# Editing a minibinder against a FeoA-like protein

The target was the ferrous iron transporter FeoA-like domain-containing protein from Marispirochaeta.

Target sequence: MESGINHPDHQLISLADVPPGAEVRIRSLRGGRGMRQRLLDLGVVPGEKIRVIRGGRGMPHVLMVKTSKIMLGHGIVRHILVSLSSSEDPPEEQN

Starting binder sequence: QDLRYLRFLAASLVTIREDYERVGPDRVPKVIRRFVEENGPAFRIVRDYLKNGGTFEELVKKLSSLKEKELRSLRKSMKELNESPGFAFVLD

Here is the predicted structure of the unmutated complex.
């Protein structure tokens, strides 16, 4: 399907590899219990859709999570697995 | 060289300081606590800016008057913070 929905190429990728401007969905939080708990407290949870505002290889990332901007260091970002939101429902006419 | 990095530094330090003051040093990850308590003229300039305010341009001017060795120490600490599992903050 090429006309607006890709097969989810939406293999899990590291958030560290997501370019600025992209929307992604959090799929998995890897890393230690303390890091995962901090991310959950900040609203970075599996299933959440986020937008990468700023980033770059080896740099801190800035994410938009709901209404908040969240800064995450590279040591955290590389442990967050995401899928691109392009698999989002094309039939969004429900609104 | 890269003012974008200094802007991230300033924003990070505001957030780190607010966490430190709000929850106390015991609840702040050690890498952040060490950063807040780090010594040296570059760190003092940044902490003074966060406490007393001023413009970002004034901050850059003061930091630019320091020797490369002193700025390198600040950059090294920011790199260590960037790799830390505790570097996660709300910016707004």
């Amino acid at each position: 399907m090429e006309s607006g929905i890709n097969h989810p190429d939406h293999q899990l990728i590291s958030l560290a590899d997501v370019p600025p401007g992209a929307e992604v969905r959090i799929r998995s939080l890897r890393g230690g219990r303390g890091m995962r708990q901090r991310l959950l407290d900040l609203g970075v949870v599996p299933g959440e859709k986020i937008r990468v505002i700023r980033g770059g290889r080896g740099m801190p990332h800035v994410l938009m999570v709901k209404t908040s901007k969240i800064m995450l260091g590279h040591g955290i970002v590389r442990h967050i697995l995401v899928s691109l939101s392009s698999s989002e429902d094309p039939p969004e006419e429900q609104n | 060289q890269d003012l974008r990095y200094l802007r991230f530094l300033a924003a990070s330090l505001v957030t780190i300081r607010e966490d430190y003051e709000r929850v106390g040093p015991d609840r702040v990850p050690k890498v952040i606590r060490r950063f807040v308590e780090e010594n040296g003229p570059a760190f003092r300039i940044v902490r003074d800016y966060l406490k007393n305010g001023g413009t970002f341009e004034e901050l850059v001017k003061k930091l630019s008057s320091l020797k490369e060795k002193e700025l390198r120490s600040l950059r090294k600490s920011m790199k260590e913070l960037n790799e830390s599992p505790g570097f996660a903050f709300v910016l707004d």

All structures and outcomes below come from comparing computed models, and none was measured.

## Round 1: Ala88Glu/Phe89Gln

Both edits fell in the binder's strand, where the backbones of Ala88 and Phe89 hydrogen-bonded to target Arg38 and Met71, respectively. The pair was predicted to be severely damaging, and the starting design remained the incumbent. The variant had no reliable placement on the target, perhaps because two polar side chains disfavored strand pairing.

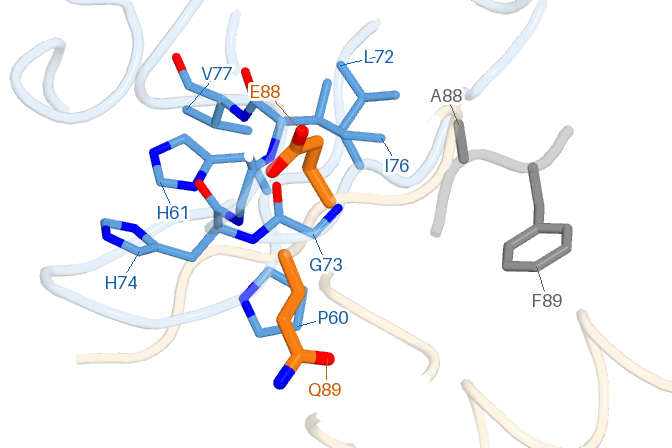
Ala88Glu/Phe89Gln, with old side chains in gray, new ones in orange and target residues, including Pro60, Leu72 and Gly73, in blue. The close-ups each come from a single predicted structure, whose polar contacts are dashed; some don't hold up in repeat predictions, and the text doesn't count them.

## Round 2: Ala88Thr/Asp92Glu

Ala88, beside target Arg38, was replaced along with the terminal Asp92, which grazed target Lys69. The variant scored below the incumbent. Its binding mode was uncertain, so crowding by the branched threonine is only one possible cause.

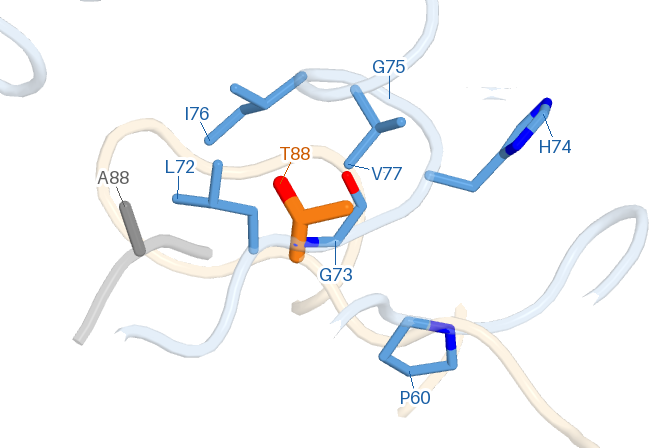
Ala88Thr with target Pro60 and the stretch from Leu72 to Val77.

## Round 3: Ser12Thr/Asp26Gly

Ser12, in helix 1, lightly touched target Met71, while the loop residue Asp26 had no lasting partner on the target. Predicted affinity rose, and both edits were carried forward. Thr12 brushed target Arg54, Pro60 and Met71, and binder Thr15 gained a hydrogen bond to Arg54, although binder Glu83 stopped packing against target His74. The added methyl group may have seated the helix better, but its effect was not separated from that of Gly26.

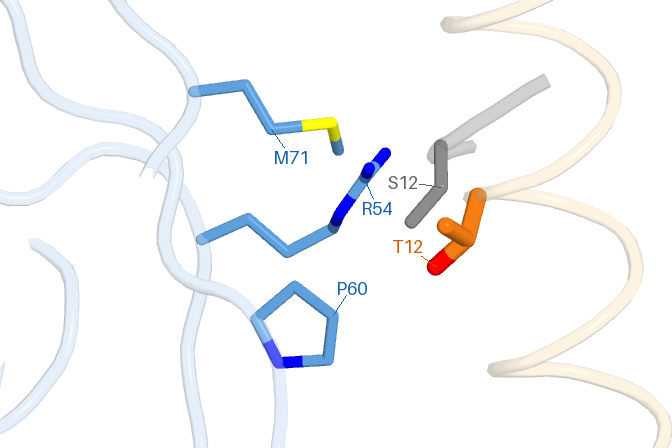
Ser12Thr with target Arg54, Pro60 and Met71.

## Round 4: Tyr5Phe/Glu83Asp

Tyr5, in helix 1, grazed target Met59, and Glu83, in helix 5, formed a salt bridge with target Arg78. The edits were predicted to weaken binding. Phe5 kept the light contact, whereas Asp83 only skimmed target His74 and Gly75. Aspartate was probably too short to reach the arginine, though losing the tyrosine hydroxyl may also have mattered.

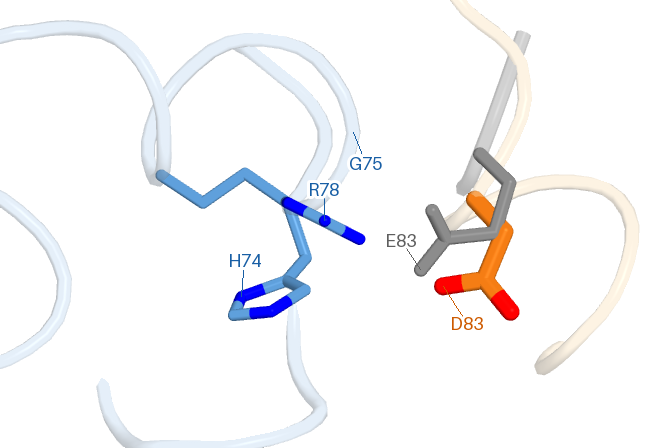
Glu83Asp with target His74, Gly75 and Arg78.

## Round 5: Glu83Lys/Phe89Arg

Glu83 paired with target Arg78, while Phe89 lay against target Met71 and bonded to its backbone. Predicted affinity fell. No dependable complex emerged. Lysine could have repelled Arg78, and arginine could have been a poor substitute for a ring beside the nonpolar methionine.

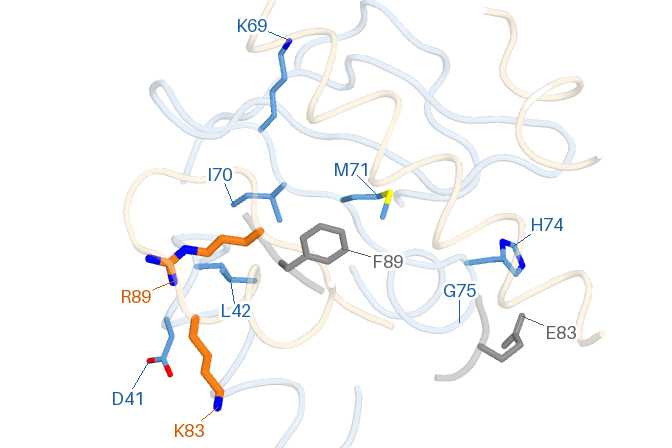
Glu83Lys/Phe89Arg with target residues including Ile70, Met71 and His74.

## Round 6: Ala11Met/Phe87Leu

Ala11, in helix 1, just reached target Arg54. Phe87, in the loop before the strand, rested on target Pro60, Met71 and Gly73 and shared a backbone hydrogen bond with Gly73. The variant scored far below the incumbent. It could not be placed with confidence, leaving both added bulk at position 11 and the lost ring at 87 as possible causes.

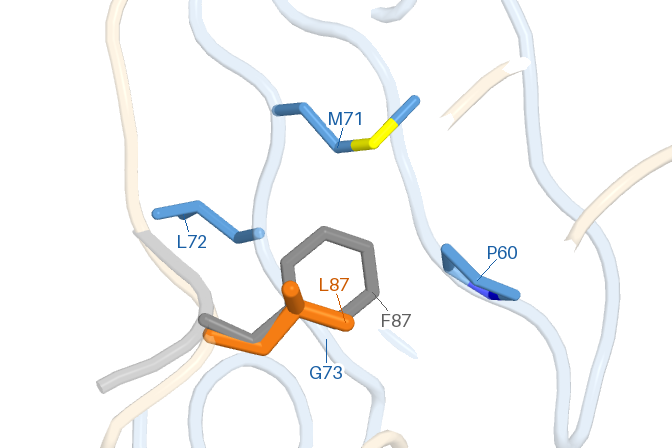
Phe87Leu with target Pro60, Met71, Leu72 and Gly73.

## Round 7: Phe87Leu/Asp92Ala

The same replacement of Phe87 came with an edit to Asp92, which by now packed against target Lys69. This pair was predicted to be advantageous and entered the incumbent. Leu87 gave up target Met71 but held Pro60 and Gly73, including the backbone bond, and Ala92 made no steady contact. Binder Tyr5 and Phe8 gained packing on target Met59 and Arg57, respectively, although binder Arg4 approached the like-charged Arg57. Leucine could evidently serve here, which casts suspicion on Met11 in round 6.

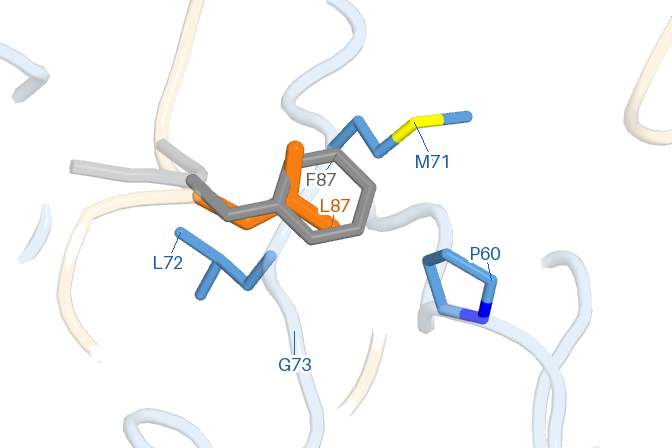
Phe87Leu beside target Pro60 and Met71 through Gly73.

## Round 8: Gly86Asp

The backbone of Gly86, in the same loop, hydrogen-bonded to target Arg38. Predicted affinity fell sharply. Despite its complementary charge, Asp86 only grazed Arg38, and binder Phe8 and Leu9 lost their respective packing on target Arg57 and Met59. In this setting, the new side chain may have shifted the loop and, with it, the seating of helix 1.

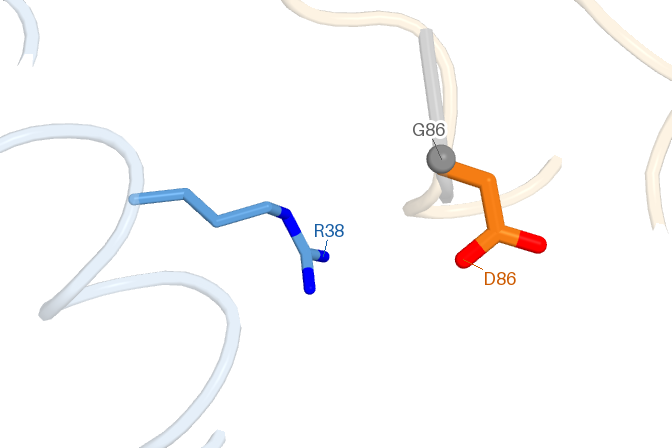
Gly86Asp with target Arg38.

## Round 9: Phe8Asn

Phe8, in helix 1, lay against target Arg57 and Met59. The edit was predicted to strengthen binding and was kept. Asn8 retained only the packing on Met59, so the contacts do not explain the gain. A small polar residue may simply have suited this spot better than a bulky ring.

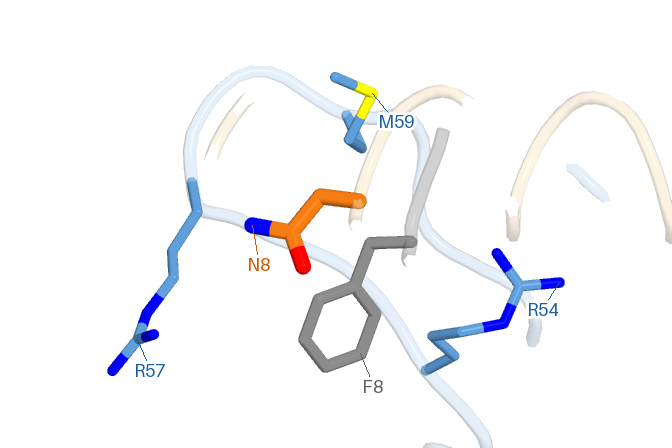
Phe8Asn with target Arg54, Arg57 and Met59.

## Round 10: Arg17Tyr

Arg17, further along helix 1, made no persistent contact with the target. The variant scored far below the incumbent. Tyr17 made none either, but binder Thr15 lost its hydrogen bond to target Arg54, suggesting an indirect effect on the position of the helix.

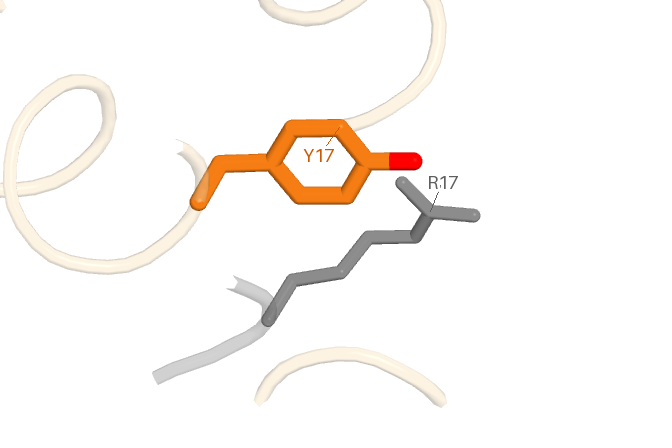
Arg17Tyr, with no target residue near enough to be drawn.

## Round 11: Phe89Leu/Leu91Phe

Phe89 and Leu91 formed backbone hydrogen bonds with target Met71 and Lys69, respectively. Both packed against Met71, and Leu91, just past the strand, also covered target Val62, Lys69 and Ile70. The swap was predicted to be highly damaging. No reliable arrangement was found, which suggests that shape mattered here as well as hydrophobicity.

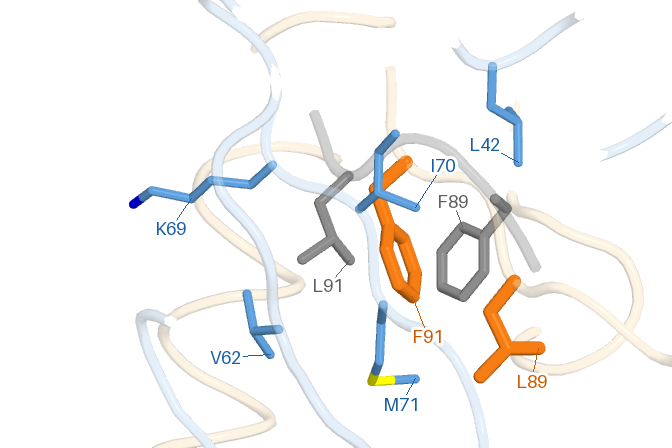
Phe89Leu/Leu91Phe with target Leu42, Val62, Lys69, Ile70 and Met71.

## Round 12: Leu9Ile/Asn82Ala

Leu9, in helix 1, leaned on target Met59. Asn82, in helix 5, hydrogen-bonded through its side chain to the backbone of target Gly58, Met59 and His74. Predicted affinity fell steeply. Ile9 still met Met59, but binder Asn8 no longer did, and Ala82 kept only packing and a backbone bond to His74. Losing an amide that bridged two parts of the target is the likeliest reason, though neither edit was tried alone.

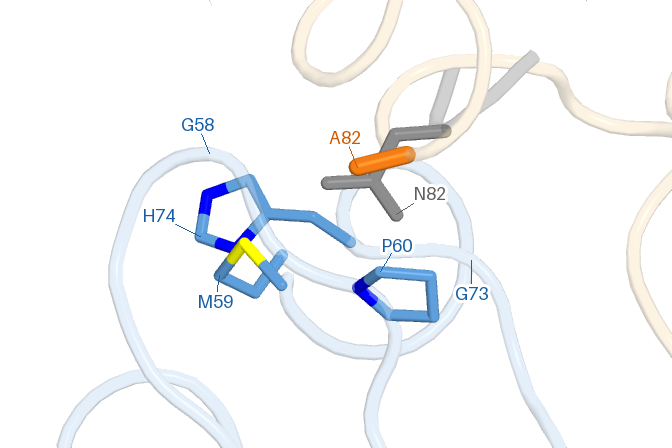
Asn82Ala with target Gly58, Met59, Pro60, Gly73 and His74.

## Round 13: Leu9Met/Ala11Ile

In helix 1, Leu9 sat against target Met59 and Ala11 against target Arg54. These edits were predicted to weaken binding greatly. The complex was too uncertain to interpret, but as in round 6, a larger residue at position 11 may have lacked room.

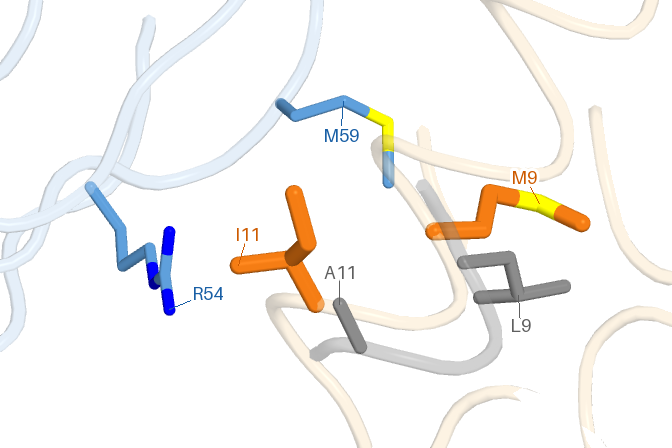
Leu9Met/Ala11Ile with target Arg54 and Met59.

## Round 14: Gly86Asp/Leu87Phe

Gly86 now only brushed target Arg38, while Leu87 rested on target Pro60 and Gly73. The pair was predicted to be tolerated, scoring about level with the incumbent, which stayed. Asp86 formed a salt bridge with Arg38 and Phe87 regained target Met71, but binder Ala11 and Met78 lost packing on target Arg54 and Met59, respectively. These changes may have cancelled out. The contrast with round 8 suggests that Asp86 depended on its background, which differed at binder positions 8 and 87.

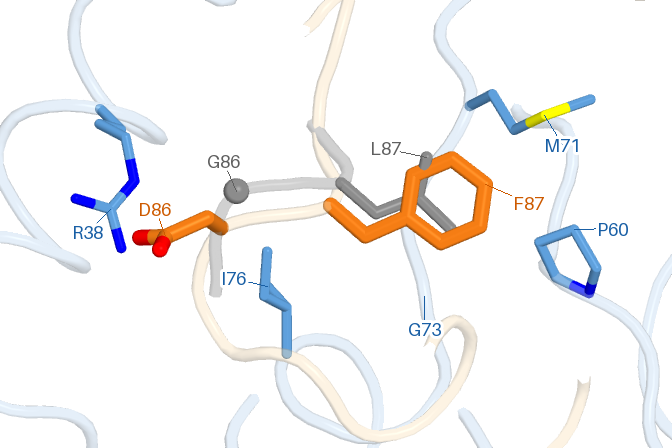
Gly86Asp/Leu87Phe with target Arg38, Pro60, Met71, Gly73 and Ile76.

## Round 15: Leu9Phe

Leu9, packed against target Met59, was this time changed alone. The variant scored far below the incumbent. Phe9 held Met59, but binder Asn8 lost it, and a restored salt bridge from binder Glu83 to target Arg78 did not compensate. The ring may have been too large to share the methionine with its neighbor.

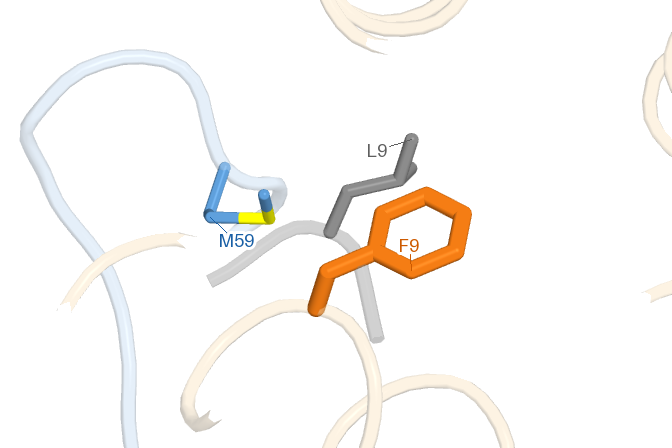
Leu9Phe with target Met59.

## Round 16: Ile16Phe/Pro85Asn

Ile16, in helix 1, packed against target Met71, and the loop residue Pro85 skimmed target Arg38 and Ile76. Predicted affinity fell by a wide margin. Without a trustworthy model of the complex, crowding at Met71 and loosening of the binder's loop both remain plausible.

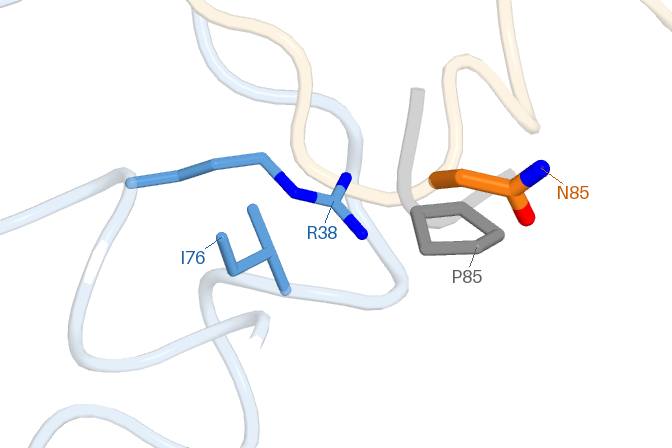
Pro85Asn with target Arg38 and Ile76.

## Round 17: Gly86Ala/Leu87Glu

Gly86 lay just within reach of target Arg38, and Leu87 covered target Pro60 and Gly73. The combination was predicted to be very damaging. The binder found no convincing position, possibly because a carboxylate is costly to bury on a patch that had accepted leucine and phenylalanine. Alanine may also have restricted the loop.

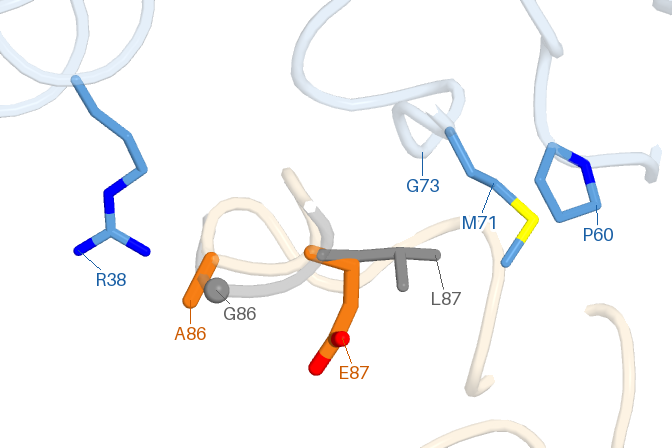
Gly86Ala/Leu87Glu with target Arg38, Pro60, Met71 and Gly73.

## Round 18: Tyr5Phe/Val90Arg

Tyr5 rested on target Met59, while Val90, in the strand, lightly touched target Leu42 and Ser68 through Ile70. The edits were predicted to weaken binding markedly. Phe5 kept its contact, and Arg90 hydrogen-bonded to the backbone of target Asp41 and packed against Leu42, Ser68 and Ile70. Binder Ala11, however, lost its packing on target Arg54. Placing a charge among nonpolar residues may have cost more than the new contacts returned, though Tyr5Phe, also present in round 4, cannot be cleared.

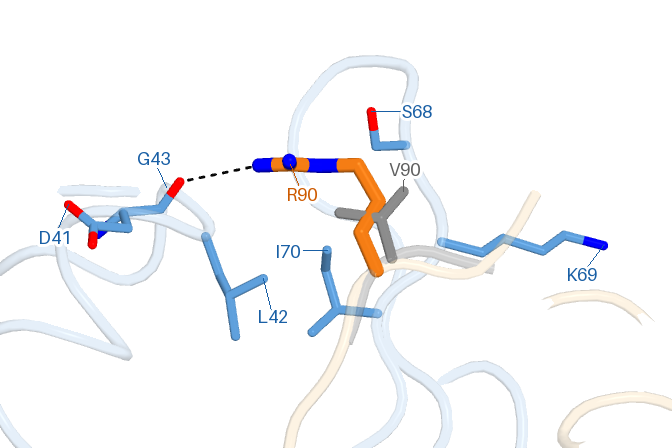
Val90Arg with target residues including Asp41, Leu42, Ser68 and Ile70.

## The final design and what the target wants

The best design was the incumbent from round 9, which carried Phe8Asn/Ser12Thr/Asp26Gly/Phe87Leu/Asp92Ala. It scored far above the start, with a confidently predicted interface.

Final binder sequence: QDLRYLRNLAATLVTIREDYERVGPGRVPKVIRRFVEENGPAFRIVRDYLKNGGTFEELVKKLSSLKEKELRSLRKSMKELNESPGLAFVLA

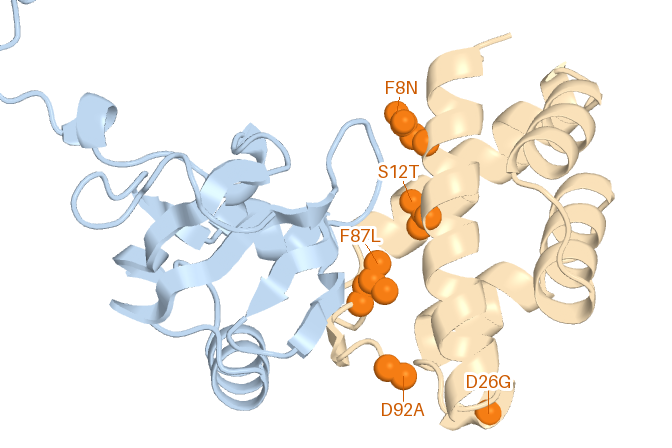
The whole final complex, with the target in pale blue, the binder in pale orange and side chains that differ from the start as orange spheres.

The predictions favored a binder whose residues 87, 89 and 91 paired through their backbones with target Gly73, Met71 and Lys69. Their preferred side chains were nonpolar: leucine or phenylalanine at 87, phenylalanine at 89 and leucine at 91, with Ala88 and Val90 between them. Nearby, the amide of binder Asn82 linked the target's Gly58 loop to His74.

In helix 1, the favored arrangement gathered Tyr5, a compact polar Asn8 and Leu9 around target Met59. A small Ala11 and a hydrogen-bonding Thr15 faced target Arg54, while Thr12 and Ile16 packed against target Pro60 and Met71, respectively.

The predictions argued against phenylalanine at binder positions 8 and 9 and tyrosine at 17. Less certainly, because the edits came in pairs, they disfavored bulk at 11 or 16, removal of Asn82, and charged residues from 87 to 90. Glycine was the safer choice at 86, where aspartate was tolerated in only one background. Overall, they favored preserving backbone pairing and close nonpolar fit over adding salt bridges.